Student: The target is a PKD domain-containing protein from Lysobacter, possibly just one domain of it. Its site is mostly loops, with a few strand residues, and the binder is an antibody Fv.

Target: MKTSVLSALVLTGALALGHSPNAHAAASADFQGLCAWNAAHTQFSCNFDANRPASNPTRCPGSFVWKYQWDFDDGSTLLTGNPVVSHTFPNAQDRFVSLTAICWSGETATRLRHVCTQFGTLGCLKVNGTWN

Starting design: VH: EVQLQQSGVELVRAGSSVKMSCKASGYTFTNPLDNWVKQRPGQGLEWIGYNDPSDGTTAYNEKFKGKTTLTVDKSSSTAYMQLRSLTSEDSAVYFCARLIPPFLSPDSQYWGQGTTLTVSS VL: DIQMTQIPSSLSASLGDRVSISCRASQDIYSSLNWYQQKPDGTIKLLIYFANKLYSGVPSRFSGSGSGTDYSLTISNLEQEDIATYFCQQLDGTPWTFGGGTKLEIK

Modelled complex:
């Protein structure tokens, strides 16, 4: 399992340079996914939204989110200023998708979520055509 | 050594559109945010929005969303702002500003000289 | 929208004076605040970022302070070239709003 977002994030190699002066609240990352199977149930696609849930959006207190870095756990990554991304996975394998928010200050925050392709798994992002 | 050169004074009629430019010269980073700011005579500054030329992402002040379109031509390092359906309320000086994260460079912010727009009846 | 209230709107001081300009946000902005100088010819320059960090090339007589909702810009040992209008801007939440400005004159 590829779980090291920090090793894949080239910009975070300079994290020590972006000291936040007396930051009172830390950056945090969260996201939801809207995932659905293709007709053959052989692969699935997701829209991931870093501004979801609305009660706890990805944020950079003392700064703002400059870039979102996604690791889709299928050999692909994405660096973008857009909090909403679409991705099609190459097969039906469970994924451990991570989002790293990169703040204007250089602070980062990472959220990892398990995308569940099997029933009965608790606490994961389900591939069921609804935001979760 | 980065310089932002904005297009010249615009005198236009109400109801028309205008497109102004902001050209970057000198050595620049590949991932800036190109911001636009409005200043009406004798008044403060209003943030209009930004364009991220690396991926086309935009953010707009809702007040300007139906009024403005922000675009960029990466090959010429030129940002554009189009204002449509002009009224006298659009008469102002418009500034562009290129913002780079301060943790990447000590020289992280550049401002154009401003473009004066006058809208006549 | 986050409202930025800047006080005073104008200020008159003598060369060598120490002056302070206040900026208050309608909610916590977590020190995500810039200070700008606009010279009489209209040119705009960044002075302070993240509330208290001095921008490259800016004289050390400029300083910023504050946290939460209350911030200030201090100019020590006022010089003739400091004649300008000063603005704060918050960058914590879009739209990135500015304060109303403080016009500084040297008497």
């Amino acid at each position: 399992m590829k779980t090291s977002v920090l090793s894949a994030l080239v910009l975070t190699g300079a994290l020590a340079l972006g000291h936040s002066p007396n930051a009172h609240a830390a950056a945090s990352a969260d996201f939801q996914g809207l995932c659905a199977w293709n007709a053959a149930h052989t692969q699935f696609s997701c829209n991931f939204d870093a501004n979801r849930p609305a009660s706890n959006p990805t944020r950079c207190p003392g700064s703002f989110v400059w870039k979102y870095q996604w690791d889709f756990d299928d050999g692909s990554t994405l660096l973008t200023g857009n909090p909403v991304v679409s991705h099609t996975f190459p097969n039906a394998q469970d994924r451990f998708v991570s989002l790293t928010a990169i703040c204007w200050s250089g602070e980062t925050a990472t959220r990892l979520r398990h995308v569940c392709t099997q029933f009965g798994t608790l606490g994961c992002l389900k591939v069921n055509g609804t935001w979760n | 050594e980065v310089q932002l050169q904005q297009s010249g004074v615009e005198l236009v009629r109400a109801g028309s559109s205008v497109k102004m430019s902001c050209k970057a010269s000198g050595y620049t980073f590949t991932n800036p945010l190109d911001n636009w700011v409005k200043q009406r005579p004798g008044q403060g500054l209003e943030w209009i929005g930004y364009n991220d030329p690396s991926d086309g992402t935009t953010a707009y002040n809702e007040k300007f969303k139906g009024k403005t379109t922000l675009t960029v031509d990466k090959s010429s390092s030129t940002a554009y702002m189009q204002l449509r359906s002009l009224t006298s309320e659009d008469s102002a000086v418009y500034f562009c500003a290129r913002l780079i994260p301060p943790f990447l460079s000590p020289d992280s912010q550049y401002w154009g000289q401003g473009t004066t727009l006058t809208v006549s009846s | 929208d986050i409202q930025m209230t800047q006080i005073p709107s104008s200020l008159s001081a003598s060369l060598g004076d120490r002056v302070s300009i206040s900026c208050r946000a309608s909610q916590d902005i977590y020190s995500s605040l810039n200070w700008y100088q606009q010279k009489p010819d209209g040119t705009i320059k960044l002075l302070i970022y993240f509330a208290n960090k001095l921008y490259s090339g800016v004289p050390s007589r400029f300083s910023g302070s504050g946290s939460g909702t209350d911030y200030s810009l201090t100019i020590s040992n006022l010089e003739q070239e400091d004649i300008a209008t000063y603005f704060c801007q918050q960058l914590d939440g879009t739209p990135w709003t500015f304060g109303g400005g403080t016009k500084l004159e040297i008497k």

How do they meet?

Tutor: Every structure and binding effect here is computed rather than measured. Numbering is sequential along each chain; binder residues carry VH or VL, and unlabelled ones are the target's. The Fv covers the aromatics F64, W66 and W104. CDR-H2 reaches K67, T80 and G81, while VL lies against the loop around G62.

Student: What does VH F103->Q do in CDR-H3?

Tutor: It is predicted to be strongly deleterious. The phenylalanine lies against W66, W104, S105 and G106, and with glutamine no reliable binding mode emerges. The starting interface probably depends on that ring, so the start remains the working design.

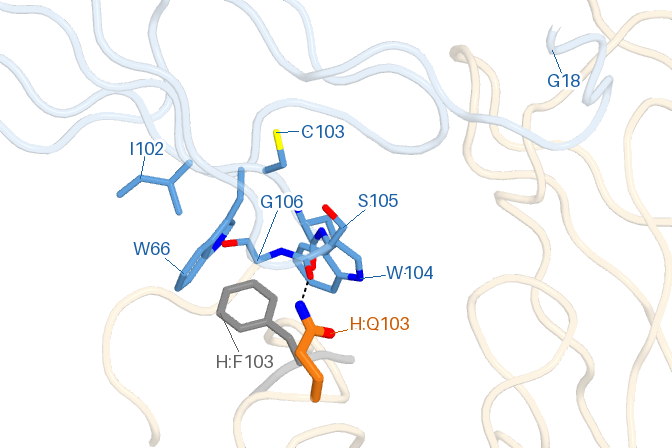
VH F103->Q near W66, W104, S105 and G106, with the old side chain gray, the new one orange and target residues blue. These views use one predicted model apiece and draw its polar contacts as dashes; some don't hold up in repeat predictions, and the text doesn't count them.

Student: And VH T57->Y in CDR-H2?

Tutor: Predicted affinity is higher. Threonine meets only G81, whereas tyrosine also reaches N82, so broader coverage of that loop may explain the gain. Elsewhere, VL Y30 trades packing on G62 for a backbone hydrogen bond, VL S32 bonds to the S63 backbone, VL F50 gains G62, and VH N31 leaves K67. The swap joins the working design.

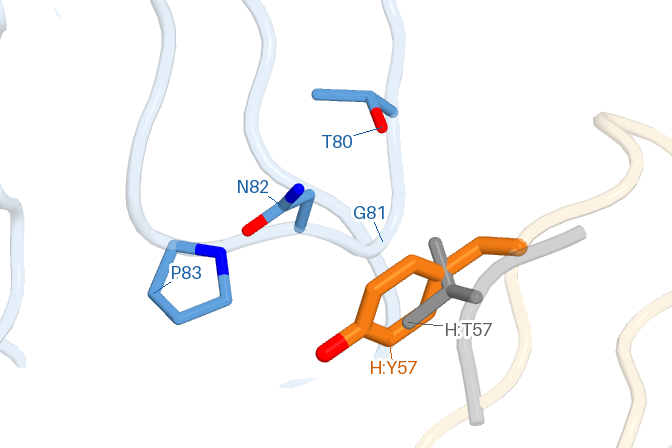
VH T57->Y beside T80, G81, N82 and P83.

Student: What about VH D52->Y, VH P101->A, VH P102->A and VL S32->T together?

Tutor: That variant is expected to be a much weaker binder and is dropped. It alters a salt bridge to K67, the CDR-H3 proline packing against W66 and W104, and CDR-L1 hydrogen bonds to the G62 and S63 backbone. Its placement is uncertain, and no single swap can be blamed.

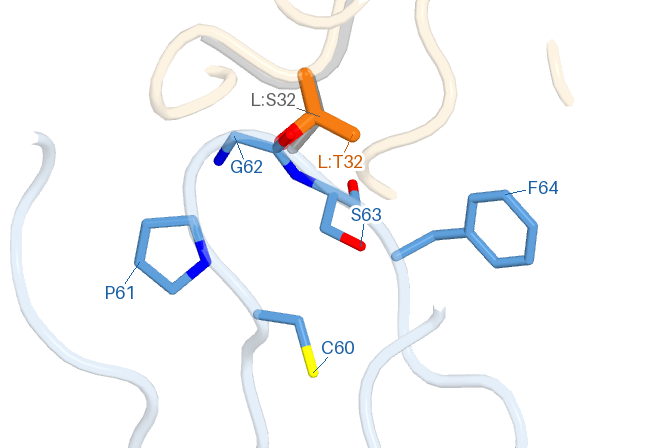
VL S32->T, laid onto the earlier pose, near C60 through F64.

Student: Suppose the swaps are VH P32->H, VH D52->I, VH L99->Y and VH F103->Q.

Tutor: The set is computed to be favorable, and all four carry forward. VH I52 gives up the K67 salt bridge to rest against W66, a natural partner for a hydrophobic side chain. VH Y99 in CDR-H3 keeps leucine's contact with W104. VH H32 in CDR-H1 grazes W66, where proline had no steady contact, and VH Q103 only brushes W104, S105 and G106.

That glutamine was predicted to be very harmful alone in the starting design. The changed surroundings apparently compensate, though the credit cannot be divided.

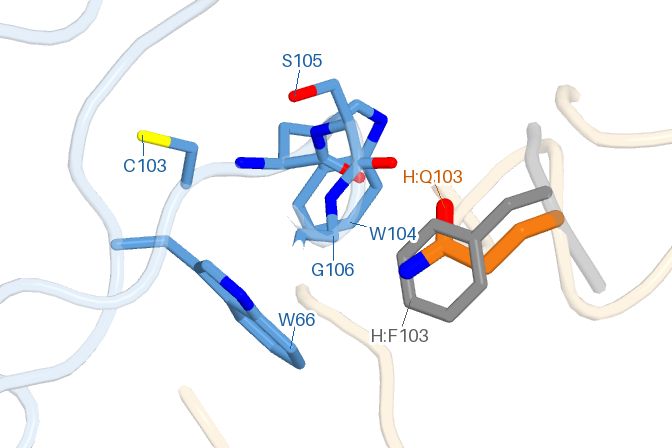
VH F103->Q beside W66, W104, S105 and G106.

Student: How does VH I100->V in CDR-H3 fare?

Tutor: It is predicted to be neutral. Either side chain only skims W104, so the missing methyl group probably has little to do. Isoleucine stays.

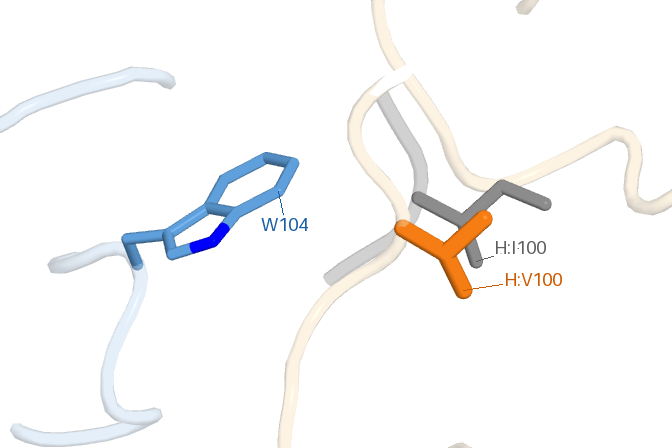
VH I100->V next to W104.

Student: What happens with VL F50->S in CDR-L2?

Tutor: The variant is expected to be a stronger binder and becomes the working design. Phenylalanine spreads across G62, S63, F64 and W104; serine keeps only G62 but hydrogen bonds to its backbone. VL S32 also gains bonds to the C60 and G62 backbone, and VL D92 meets R59. Glycine leaves its backbone accessible, so a small polar neighbor plausibly lets this loop settle better against VL.

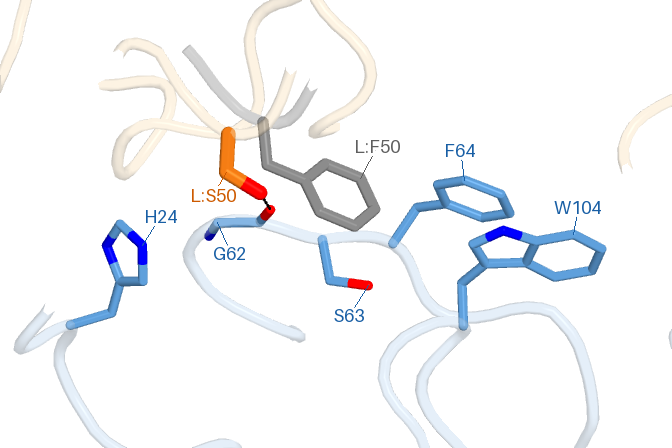
VL F50->S with G62, S63, F64 and W104.

Student: Take VH D55->N, VH Y57->D, VL Y30->N and VL K53->H.

Tutor: Predicted affinity is far lower, and the set is left behind. In the working design, VH D55 and VH Y57 hold the stretch from T80 to P83, VL Y30 leans on R59 and P61, and VL K53 in CDR-L2 hardly reaches H24. Losing both tyrosines may loosen separate parts of the site, but there is no trustworthy complex to confirm it.

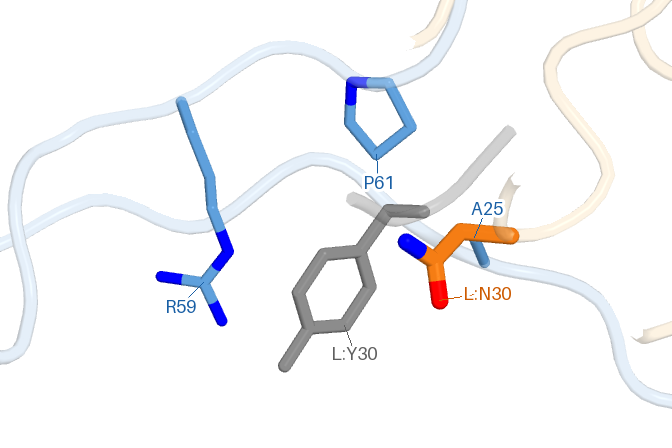
VL Y30->N near A25, R59 and P61.

Student: And VH L33->A in CDR-H1?

Tutor: It is computed to be unfavorable. Leucine spans W66 and W104, while alanine reaches only W104 and seems too short to fill the space. VL N52 picks up N22, but VL D92 loses R59. Leucine is retained.

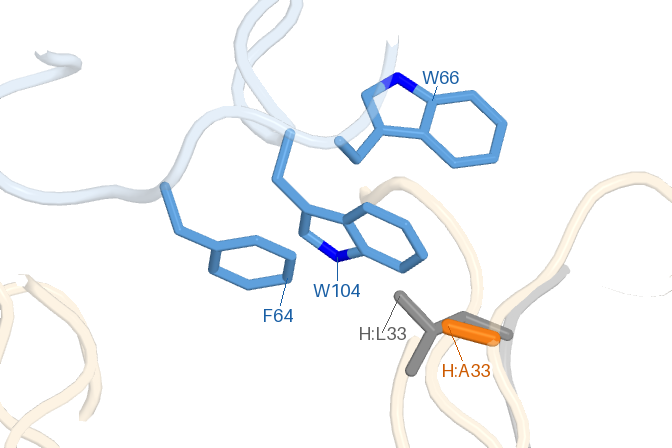
VH L33->A among F64, W66 and W104.

Student: What comes of VH S54->T, VH I100->V, VL S32->Y and VL S50->T?

Tutor: Together they are predicted to be strongly deleterious, so none is kept. The serines all make hydrogen bonds: VH S54 in CDR-H2 to K67, and the VL pair to the backbone around G62. The variant finds no dependable fit. Crowding at that loop is plausible, although the serine swaps are not tested separately.

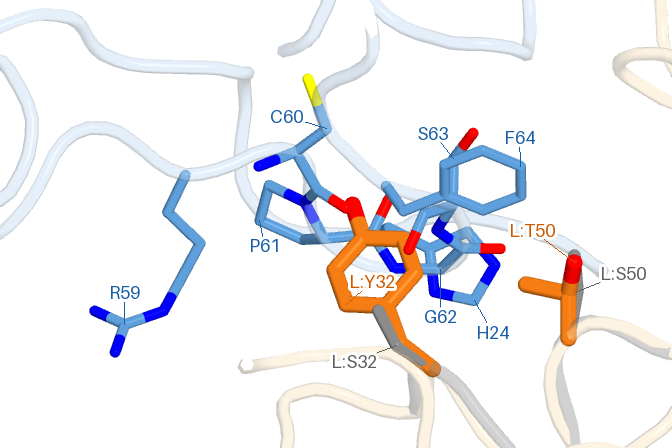
VL S32->Y and VL S50->T, laid onto the earlier pose, along R59 through F64.

Student: What does VH I100->P do?

Tutor: Predicted affinity is about the same, and the working design stands. Proline grazes W104 as isoleucine does. VH L33 loses W66 and VH P101 loses both tryptophans, so the contacts do not explain the tolerance.

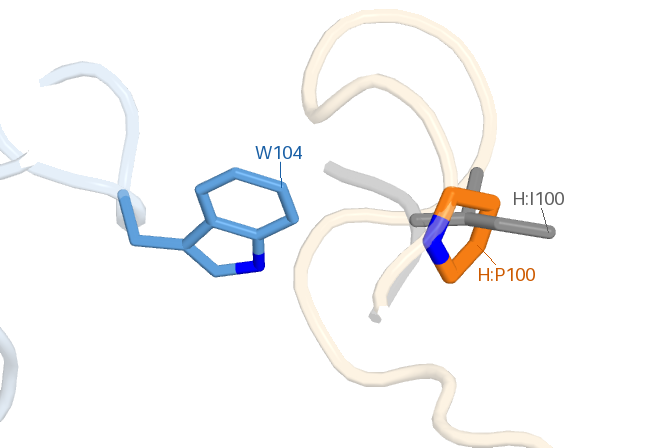
VH I100->P beside W104, with the old binder laid onto the new pose.

Student: Consider VH Y57->N, VH P101->I, VH Q103->T and VL Y30->D.

Tutor: This combination is computed to be highly unfavorable and is discarded. It removes the rings lying on G81 to P83 and on R59 and P61, the proline against the tryptophans, and a glutamine that now bonds to the S105 backbone. Those losses may add up, but the new contacts are too uncertain to read.

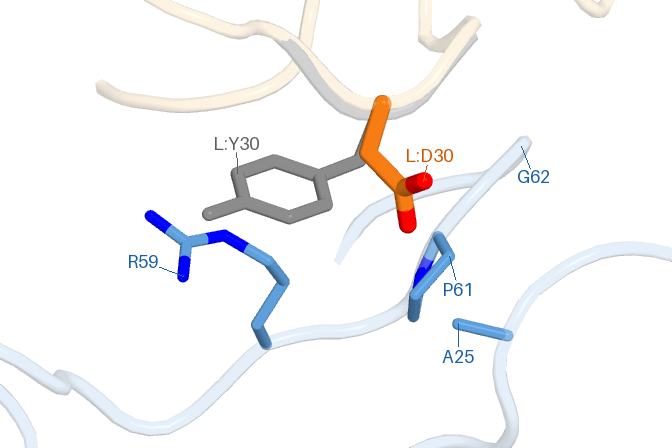
VL Y30->D, laid onto the earlier pose, near R59, P61 and G62.

Student: How about VH N31->W, VH D55->F, VH Y57->G and VL S50->T?

Tutor: Expect a much weaker binder, with no convincing modelled arrangement. The original residues touch W66 from CDR-H1, cover T80 to P83 and bond to G62. Phenylalanine cannot reproduce aspartate's side-chain hydrogen bonding, and glycine offers no ring, though the individual costs are unknown. Nothing carries forward.

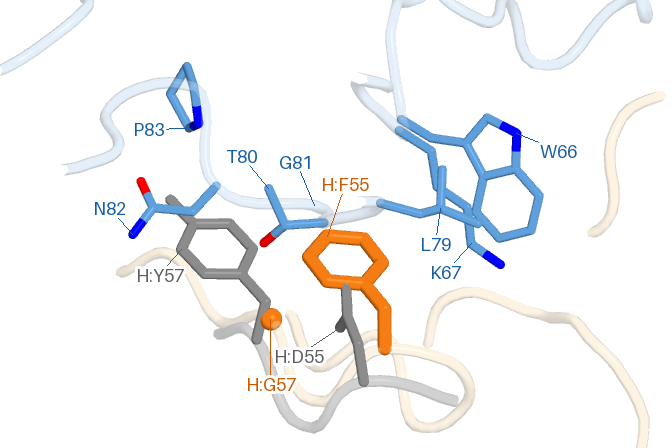
VH D55->F and VH Y57->G, laid onto the earlier pose, near K67 and T80 through P83.

Student: And VH Y99->F?

Tutor: The swap is predicted to be neutral. Both rings sit against F64 and W104, suggesting that the hydroxyl adds little. Tyrosine remains.

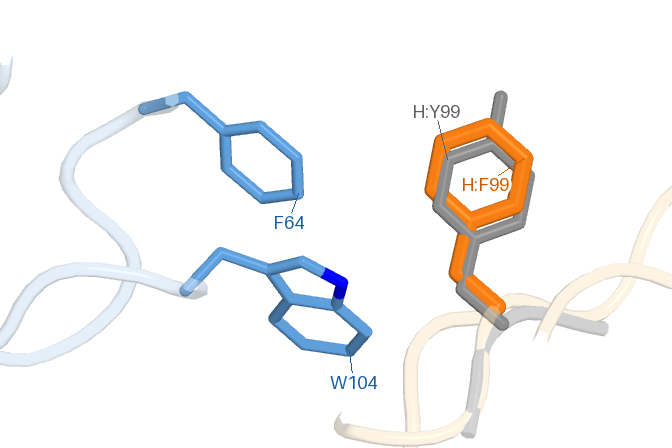
VH Y99->F with F64 and W104.

Student: What about VH D55->N alone?

Tutor: Predicted affinity is far lower, so aspartate stays. It contacts T80 and hydrogen bonds to the G81 backbone, whereas the asparagine variant cannot be placed reliably. Since their sizes are similar, the charge or hydrogen-bond accepting ability of the carboxylate probably matters. This swap alone could account for the outcome of the earlier set containing it.

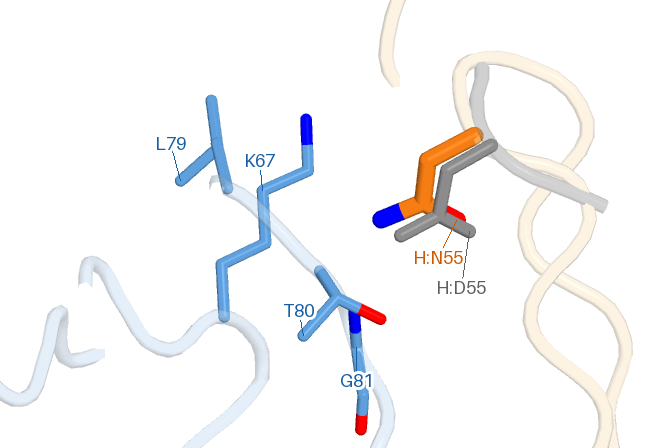
VH D55->N, laid onto the earlier pose, near K67, L79, T80 and G81.

Student: What follows from VH P101->I, VL S31->Y, VL S32->N and VL W96->Y?

Tutor: They are computed to be strongly unfavorable and are not adopted. VH I101 keeps both tryptophans, VL Y31 meets H24 more fully than serine does, and VL N32 preserves the backbone bonds while adding packing on P61 and G62. VH D55 even gains a salt bridge to K67. However, in CDR-L3, VL Y96 nearly loses F64 and VL D92 leaves R59. Those losses may contribute, but the contacts do not readily explain so large a drop.

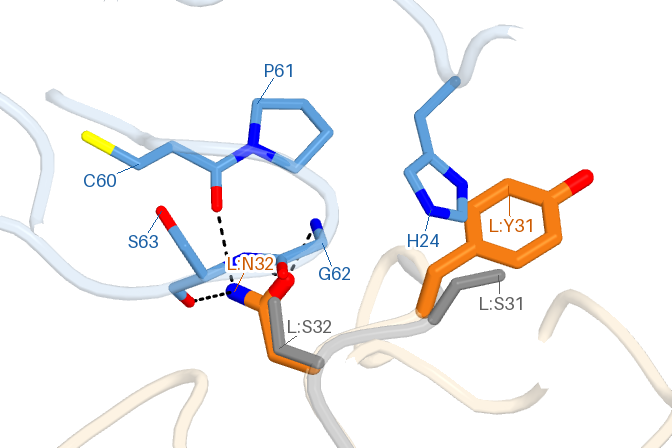
VL S32->N and VL S31->Y near H24 and C60 through S63.

Student: How does VL Y30->W in CDR-L1 compare?

Tutor: Predicted affinity is essentially unchanged. Tryptophan keeps R59, P61 and the backbone-to-backbone bond with G62, and adds A25, while VL D92 loses R59. Either aromatic seems to serve, and tyrosine stays.

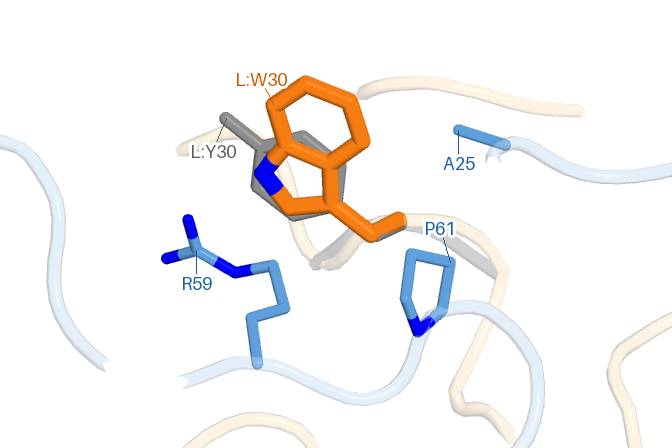
VL Y30->W beside A25, R59 and P61.

Student: Which design is best overall?

Tutor: The one carrying VH P32->H, VH D52->I, VH T57->Y, VH L99->Y, VH F103->Q and VL F50->S. It is expected to be a much stronger binder than the start, and its interface is modelled with confidence.

Final design: VH: EVQLQQSGVELVRAGSSVKMSCKASGYTFTNHLDNWVKQRPGQGLEWIGYNIPSDGYTAYNEKFKGKTTLTVDKSSSTAYMQLRSLTSEDSAVYFCARYIPPQLSPDSQYWGQGTTLTVSS VL: DIQMTQIPSSLSASLGDRVSISCRASQDIYSSLNWYQQKPDGTIKLLIYSANKLYSGVPSRFSGSGSGTDYSLTISNLEQEDIATYFCQQLDGTPWTFGGGTKLEIK

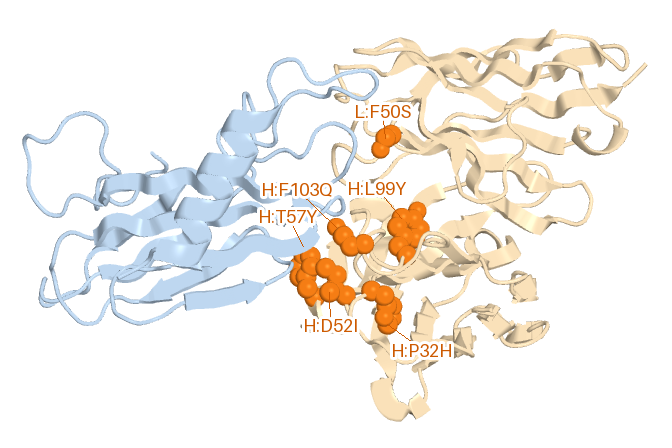
The whole final complex, target pale blue and binder pale orange, with side chains that differ from the start as orange spheres.

Student: So what does this target want from a binder?

Tutor: The predictions favor hydrophobic cover for F64, W66 and W104, supplied by VH L33, VH I52, VH P101, VH P102, VL L91, VL W96 and tyrosine or phenylalanine at VH 99. Along R59 to S63, they favor an aromatic at VL 30 and small hydrogen-bonding serines at VL 32 and VL 50, with VL D92 forming a salt bridge to R59. In CDR-H2, they favor aspartate at VH 55 and tyrosine at VH 57 against T80 to P83, with VH S54 bonding to K67.

VH 100 tolerates valine or proline, while glutamine at VH 103 appears to depend on its surroundings. The predictions argue against shortening VH L33 or neutralizing VH D55 and, less certainly because those swaps come in groups, against enlarging the VL serines or stripping the rings from VH 57 and VL 30.